# Side-chain recognition between a minibinder and a helix-turn-helix protein

The target was a sigma factor-like helix-turn-helix DNA-binding protein from Nocardioides.

Target sequence: MAVIELRTPPPRPQDADAAVDALYRTHWRPLVRLSVLLVGDLGSAERLVEDSFVAMHRHWHRLRDTERAQAYLRTTVVRRCRRSGHGPGRAGIRRVDENGGERKLTDRAVPADAPGSRRDLVLRALQALPETQREVVALRYYLHLSDAEVADTLGIRRRAVDLHLSRGTAALSTAVAEAEALHPAPGPQVR

Starting minibinder: MSLREYFLEIAEKYGFDEKEKKEFEEFFEKFEEFVKKQGGFDEKEVKFDLKISFFLFYALYDI

Predicted starting complex, target first:
């Protein structure tokens, strides 16, 4: 039960209000969830998505149709997640900070469940993927995008999508198997 | 076994309540639309994709 009430959407200019409102109502939650998969922190995810909607709103006159706006939002969200410095497993940590220009320090995981829970295992596995593999898996399996749409969103070739998807799903399959072991089906076999 | 039957099997295995089942069904409908757009799929590959999609959904359903 995410607390959506903690975040008020920004006011919208009059000229684009109806179109932007409809896109916001439809896509806010899926994009926040996508961003959580990419950066691992709900607060950061909400801010990144909010900024993406502001950017889309300012670009509305160039986009002029809902499908282009959706594509713009996806691309913008991914780009902002990459640049946020809120890389895998750490809110507020930059990928390139004073730690030698590379970042992999982690804290502030999504604070929903105890460590080792099924949710934690899945999110940790996702955060352990190389960045592009994580993005490809999230776009394909959470947003249900085709190979062409994923390639277009990430600016990579379709063959690269196949490779990253194959590698990323192999890694996630391992985490899924581990998560299944934590909560086996109820055992009726005890007399 | 149909894709819907496989989905119900997964939901029962992980003890989803009725609200969680409804949210997953909405998510599954989008997955099903994607499968239809792709044309003929190997059923085994679709079930594998659904399992991955399910666990991503499970990680985020309350957000």
């Amino acid at each position: 039960m995410a607390v959506i009430e903690l975040r008020t959407p920004p006011p919208r200019p009059q000229d684009a209000d109806a179109a932007v409102d409809a896109l916001y109502r439809t896509h806010w939650r899926p994009l926040v969830r996508l961003s959580v998969l990419l950066v691992g922190d709900l607060g950061s995810a909400e801010r990144l998505v909010e900024d993406s909607f502001v950017a889309m709103h300012r670009h509305w006159h160039r986009l002029r149709d809902t499908e282009r706006a959706q594509a713009y939002l996806r691309t913008t969200v991914v780009r902002r997640c990459r640049r946020s410095g809120h890389g895998p497993g750490r809110a507020g940590i930059r990928r390139v900070d004073e730690n030698g220009g590379e970042r992999k320090l982690t804290d502030r995981a999504v604070p929903a469940d105890a460590p080792g829970s099924r949710r934690d295992l899945v999110l940790r596995a996702l955060q352990a993927l190389p960045e592009t593999q994580r993005e490809v898996v999230a776009l394909r399996y959470y947003l249900h995008l085709s190979d062409a749409e994923v390639a277009d969103t990430l600016g990579i070739r379709r063959r690269a999508v196949d490779l990253h998807l194959s590698r990323g799903t192999a890694a996630l399959s391992t985490a899924v198997a581990e998560a299944e072991a934590l909560h086996p089906a109820p055992g009726p076999q005890v007399r | 076994m149909s894709l819907r039957e496989y989905f119900l099997e997964i939901a029962e295995k992980y003890g989803f309540d009725e609200k969680e089942k409804k949210e997953f069904e909405e998510f599954f409908e989008k997955f099903e639309e994607f499968v239809k757009k792709q044309g003929g799929f190997d059923e085994k590959e679709v079930k594998f994709d659904l399992k991955i999609s399910f666990f991503l959904f499970y990680a985020l359903y309350d957000i």

All structures and binding effects described here came from computational predictions, not from measurements.

## The binder's second and third helices

The first step paired Ile52Met and Leu60Val in the binder's third helix. Ile52 had rested on the target's Tyr141, and Leu60 on its Arg33, Val36, Leu37 and Tyr142. The pair was predicted to improve binding greatly and gave the new working design. Val60 kept leucine's contacts, while Met52 reached beyond Tyr141 to the target's Thr169, Leu172, Ser173 and Val176. Methionine's long, flexible chain plausibly filled this surface better, although neither swap was tested alone.

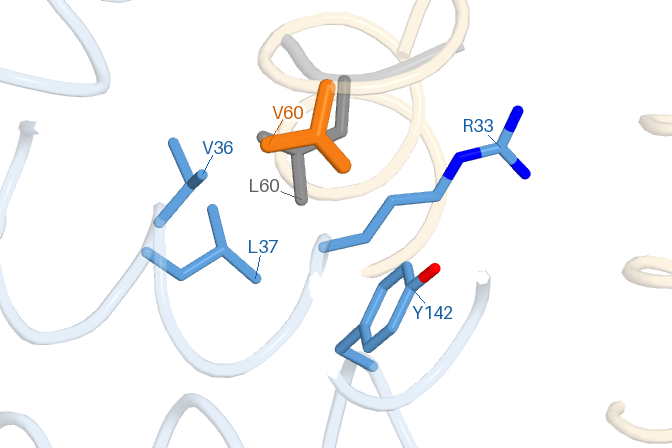
Leu60Val beside the target's Arg33, Val36, Leu37 and Tyr142, with the old side chain gray, the new one orange and target residues blue. These views use one predicted model apiece and draw its polar contacts as dashes; a bond that most other predictions lack is treated as absent in the text.

Lys30Tyr and Phe31Leu followed in the second helix, where Lys30 had grazed the target's His144 and Phe31 had packed against it. Predicted binding was sharply reduced, and both swaps were dropped. Tyr30 found no lasting partner, Leu31 only brushed His144, and the binder's Phe27, Phe34 and Phe48 also lost contacts. Removing the ring at position 31 may have unsettled the helix, though Tyr30 could share the blame.

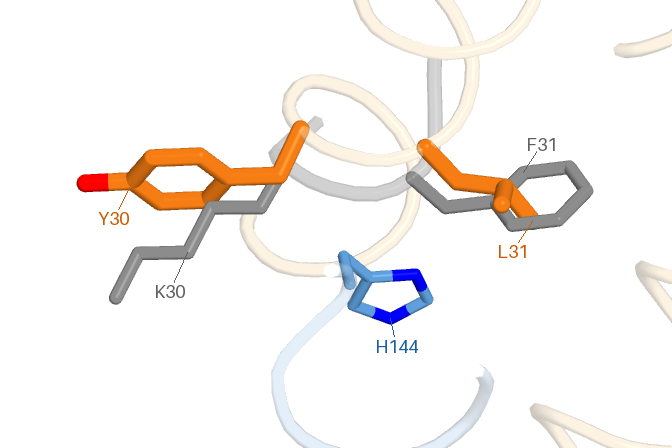
Phe31Leu and Lys30Tyr near the target's His144.

Asp49Glu and Asp62Asn altered binder residues that formed salt bridges with the target's Arg140 and Arg119, respectively. Predicted binding was essentially unchanged, so the working design stayed. Glu49 preserved its bridge but left the target's Tyr141, while neutral Asn62 hardly met Arg119. The bridge at position 62 apparently contributed little, as is common for exposed ion pairs.

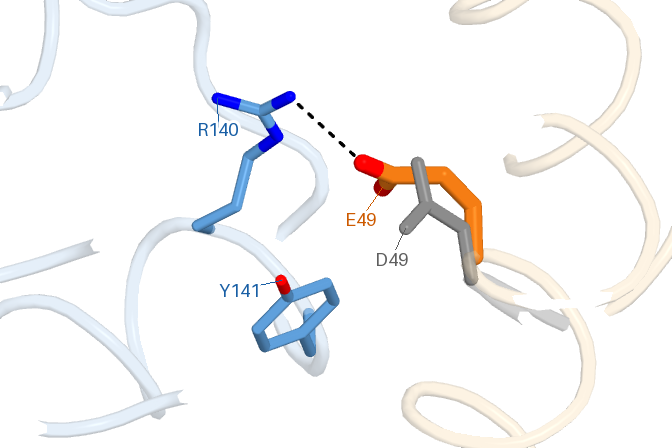
Asp49Glu with the target's Arg140 and Tyr141.

Phe27Met replaced a ring that lay against the target's Tyr142 and His144. The modelled interface improved, and the swap was kept. Met27 itself made little contact, but the binder's Ser53 gained a hydrogen bond to His144, and its Phe57 settled against the target's Arg33 and Tyr142. The benefit was probably indirect, with a more pliable side chain letting the third helix sit closer.

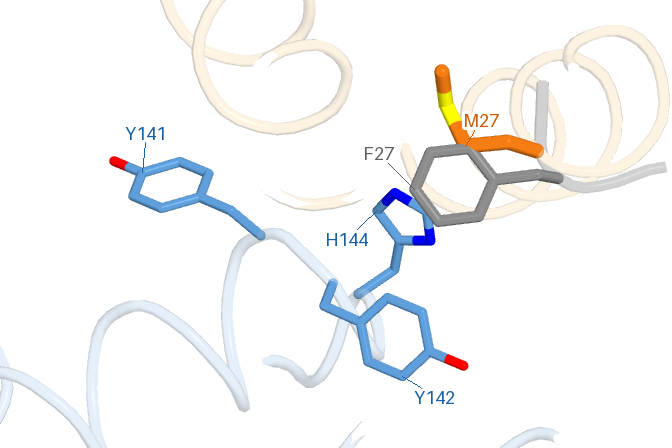
Phe27Met near the target's Tyr141, Tyr142 and His144.

Phe31Val changed only the binder ring that packed on the target's His144. This variant was predicted to bind worse and was set aside. Val31 scarcely reached His144, and the contacts just gained by Ser53 and Phe57 disappeared. Phenylalanine's bulk seemed to support the neighboring interface as well as its own contact.

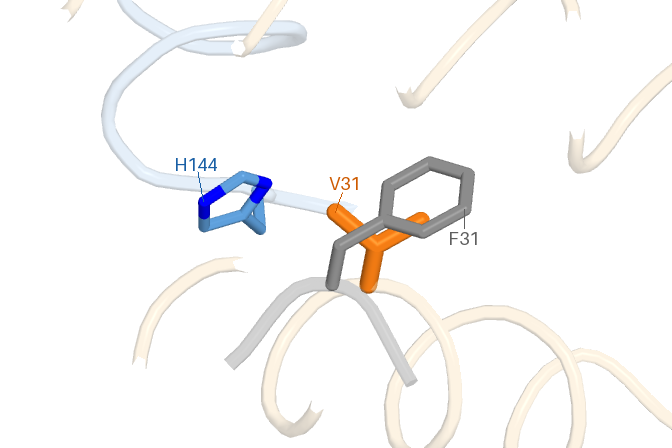
Phe31Val beside the target's His144.

## The edges of the interface

The next step combined Phe48Leu, Asp49His and Tyr61Val. On the target, Phe48 had touched Thr169, Asp49 had engaged Arg140 and Tyr141, and Tyr61 had bonded to Arg33 through its backbone. The combination was predicted to boost binding and became the working design. Leu48 and Val61 retained those contacts. His49 traded the salt bridge for packing on Arg140, stayed against Tyr141 and hydrogen-bonded to the target's His144, which lost its bond to the binder's Ser53. A polar ring may suit this edge, but no single swap could be credited.

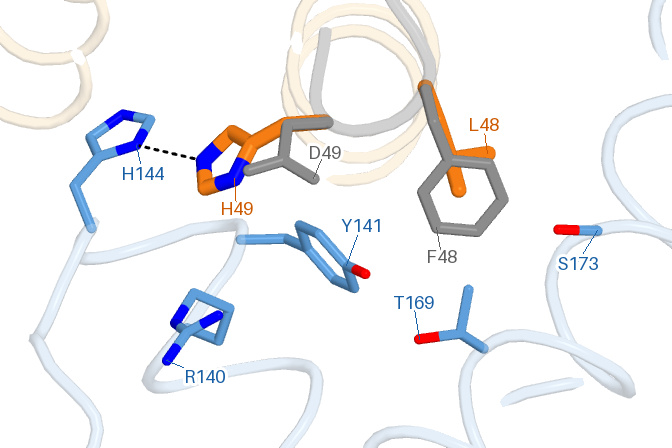
Asp49His and Phe48Leu among the target's Arg140, Tyr141, His144, Thr169 and Ser173.

The binder's Tyr58, which lay along the target's Arg118 and Arg119, was changed by Tyr58Gln. The swap was predicted to impair binding severely and was discarded. Gln58 formed a hydrogen bond to Arg118 but lost the packing against both arginines. Arginine offers a hydrocarbon stem and a flat charged head, which a small polar amide probably covered poorly.

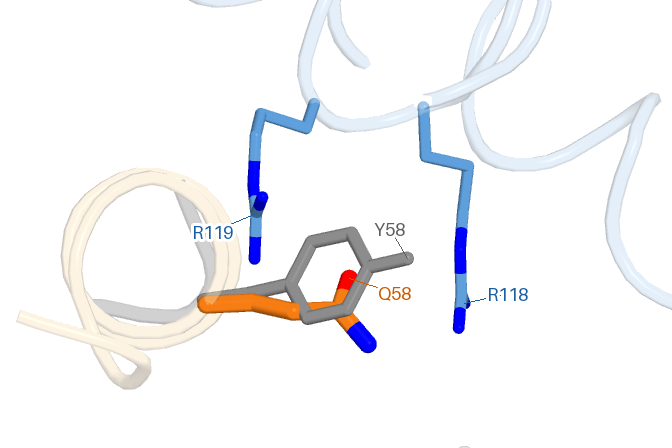
Tyr58Gln with the target's Arg118 and Arg119.

Tyr6Arg and Leu48Met changed a binder residue with no steady target partner and another that touched the target's Thr169. Predicted binding held about level, and neither was adopted. Arg6 remained unengaged and Met48 still met Thr169, suggesting that position 48 accepted different hydrophobic shapes.

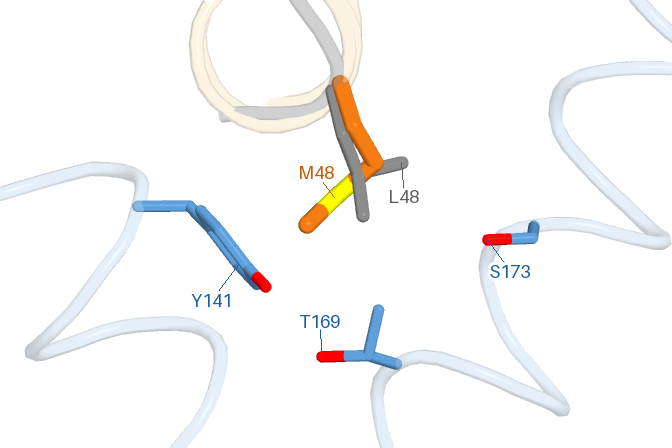
Leu48Met near the target's Tyr141, Thr169 and Ser173.

Glu9Lys, Phe34Val and Ile63Met came together. Glu9 had no stable contact, Phe34 spanned the target's Arg140, His144 and Leu145, and Ile63 lay on its Arg33, Val36 and Leu42. The modelled interface deteriorated, so the working design stood. Lys9 made no lasting contact, Val34 reached only His144, and Met63 stopped packing on Arg33. Reduced coverage at either of the latter sites could explain the decline.

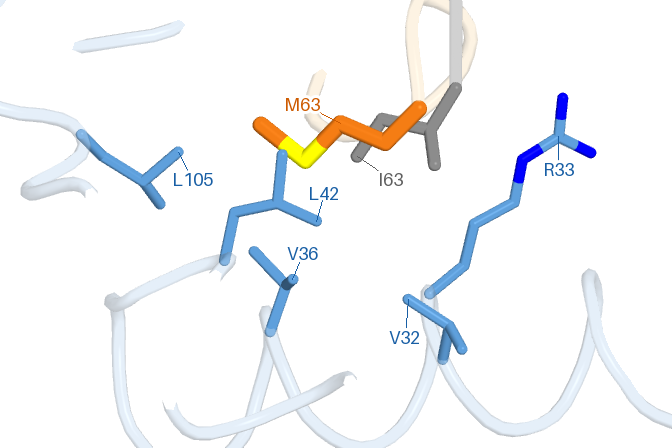
Ile63Met among the target's Val32, Arg33, Val36 and Leu42.

Lys47Glu, His49Leu and Tyr58Met were then combined. Lys47 had no regular partner, His49 met the target's Arg140, Tyr141 and His144, and Tyr58 covered its Arg118 and Arg119. Predicted binding was about the same, and the swaps were not retained. Glu47 grazed the target's Pro188, Leu49 held only Tyr141, and Met58 only Arg118. The binder's Leu56 also lost packing, but its Tyr6 picked up the target's Glu180 and Ala185, so gains may have offset losses.

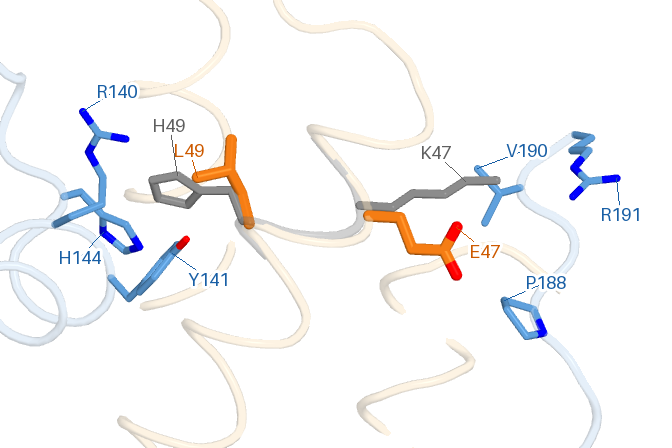
His49Leu and Lys47Glu with the target's Arg140, Tyr141, His144 and Pro188.

## The middle of the third helix

Leu56Glu altered the binder residue seated among the target's Leu37, Leu126, Tyr141, Tyr142 and Leu172. It was predicted to diminish binding drastically and was rejected. The complex could not be modelled reliably, so no new contacts could be assigned. Burying a carboxylate among nonpolar groups would likely cost hydration with little in return.

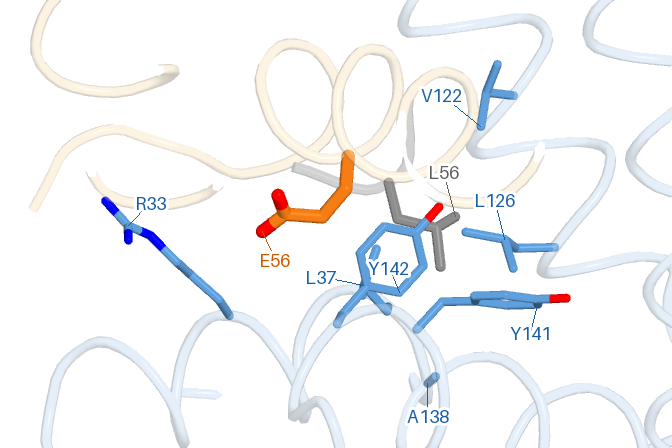
Leu56Glu near the target's Leu37, Leu126, Tyr141 and Tyr142.

Another step joined Ser2Thr, Phe55Leu and Tyr58Met. Ser2 had no settled contact, Phe55 covered the target's Val122, Val176, Ala179 and Glu180, and Tyr58 lay on its Arg118 and Arg119. Predicted binding was reduced, and the set was left behind. Thr2 stayed free, Leu55 kept just Val122 and Val176, and Met58 lost steady contact with the target. Since Met58 had been tolerated in other company, the smaller residue at position 55 was a reasonable suspect, though the pair may have acted together.

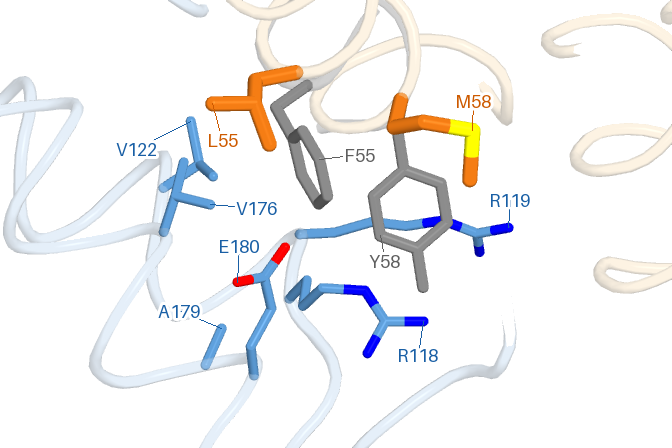
Phe55Leu and Tyr58Met with the target's Arg118, Arg119, Val122, Val176, Ala179 and Glu180.

Leu56Trp put a large aromatic side chain in the target pocket that leucine had occupied. The modelled interface deteriorated badly, and leucine stayed. Trp56 touched the target's Val122, Leu126 and Leu172 but lost Leu37, Tyr141 and Tyr142. The pocket appeared to select for size and shape as well as hydrophobicity.

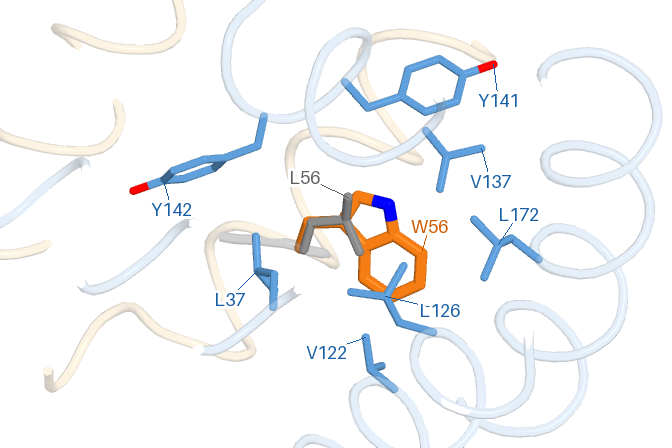
Leu56Trp among the target's Leu37, Val122, Leu126, Tyr141, Tyr142 and Leu172.

Leu56Lys brought a positive charge to the same site between the target's leucines and tyrosines. The variant was predicted to bind far worse and was not kept. As with glutamate, no trustworthy arrangement of the complex emerged, suggesting that the pocket disfavored charge of either sign.

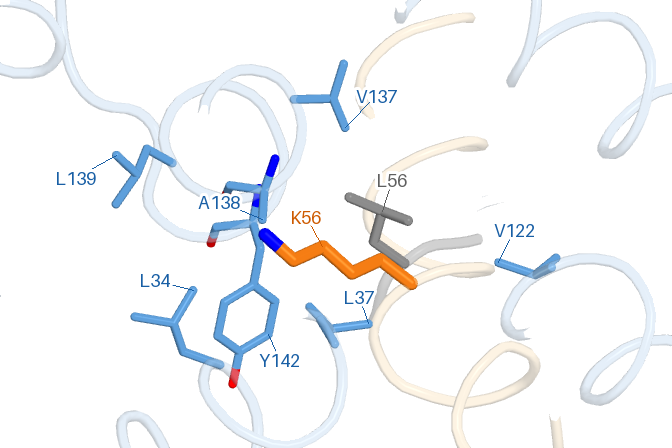
Leu56Lys, laid onto the earlier design's pose, near the target's Leu37, Val122, Val137 and Tyr142.

Lys51Gly removed a side chain that packed on the target's Val176 and formed a salt bridge with its Glu180. The swap was predicted to impair binding heavily, so lysine remained. Gly51 made only faint contact with Val176, and the binder's Phe55, Leu56 and Tyr58 each lost some packing. The missing charge, the missing hydrocarbon stem and glycine's tendency to loosen helices could all have contributed.

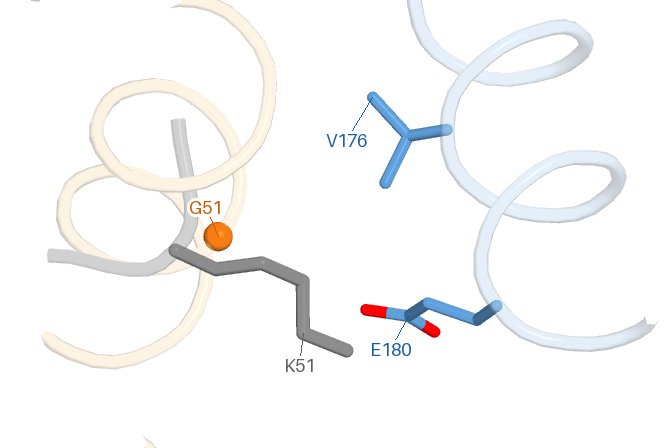
Lys51Gly with the target's Val176 and Glu180.

## The binder's tail and the surface around target His144

Phe31Met, Val60Ala and Val61Ile were tried together. In this working design Phe31 only skimmed the target's His144, Val60 packed on its Arg33, Val36 and Leu37, and Val61 bonded to Arg33 through the backbone. The trio was predicted to diminish binding and was not carried forward. Met31 packed on His144 and Ile61 kept the backbone bond, but Ala60 lost Val36. Alanine may have underfilled its site, or the binder may again have missed the support of Phe31.

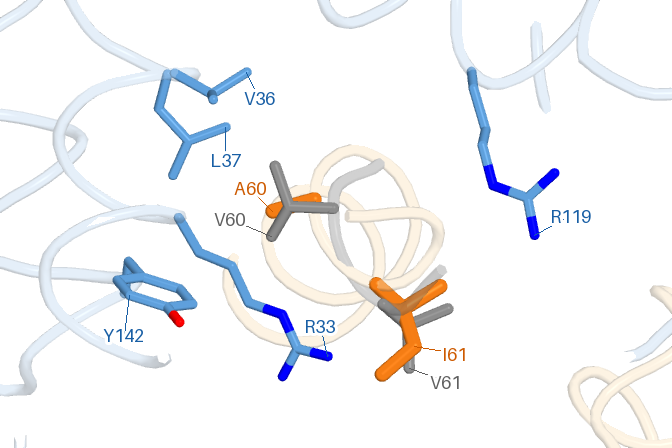
Val60Ala and Val61Ile beside the target's Arg33, Val36, Leu37, Arg119 and Tyr142.

His49Tyr enlarged the binder ring that met the target's Arg140, Tyr141 and His144. Predicted binding showed no clear change, and histidine was retained. Tyr49 added a hydrogen bond to the Arg140 backbone and packing on His144, while the binder's Leu56 lost Tyr141. Extra contacts at this tolerant edge seemed to bring no net benefit.

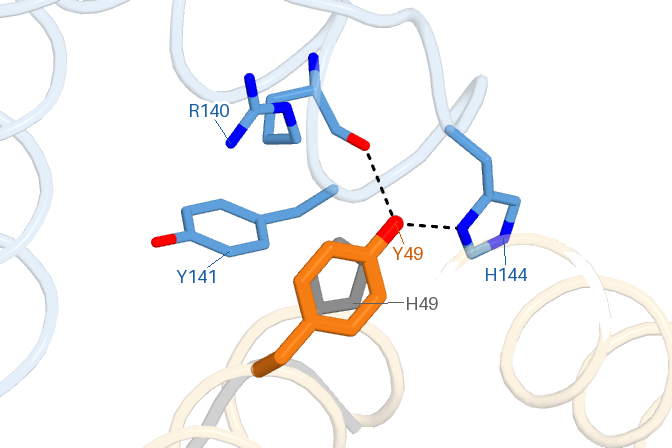
His49Tyr with the target's Arg140, Tyr141 and His144.

## The interface as a whole

The best design carried Phe27Met, Phe48Leu, Asp49His, Ile52Met, Leu60Val and Tyr61Val. It was predicted to bind far better than the starting design, with a confidently modelled interface.

Final minibinder: MSLREYFLEIAEKYGFDEKEKKEFEEMFEKFEEFVKKQGGFDEKEVKLHLKMSFFLFYAVVDI

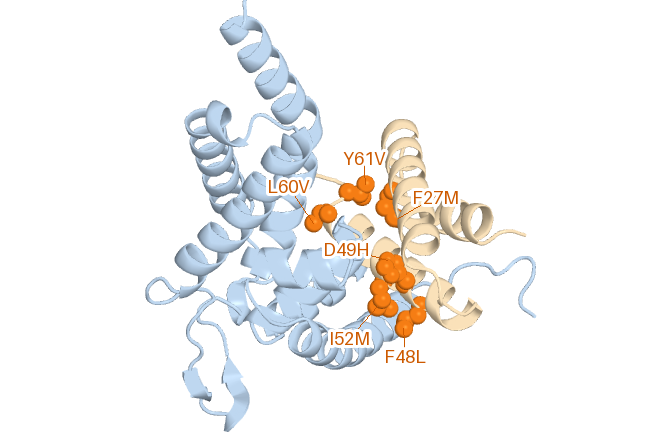
The whole final complex, with the target pale blue, the binder pale orange and side chains that differ from the start shown as orange spheres.

The predictions favored a binder whose third helix presented well-fitted hydrophobic side chains. Position 56 needed a medium-sized nonpolar residue, leucine, for the target pocket lined by Leu37, Leu126, Tyr141, Tyr142 and Leu172. Binder Tyr58 against the target's Arg118 and Arg119, and binder Lys51 across its Val176 and Glu180, were also strongly preferred to the glutamine and glycine tried there. Met52, Phe55 and Val60 extended the binder's nonpolar face, though the evidence for each came from combined swaps.

In the binder's second helix, the models favored flexible methionine at position 27 and phenylalanine at 31, and probably at 34. Binder positions 48, 49 and 62 left room for variation. The predictions argued against charge or a bulky ring at 56, glycine at 51, smaller residues at 31, and giving up the broad packing at 58 for a hydrogen bond.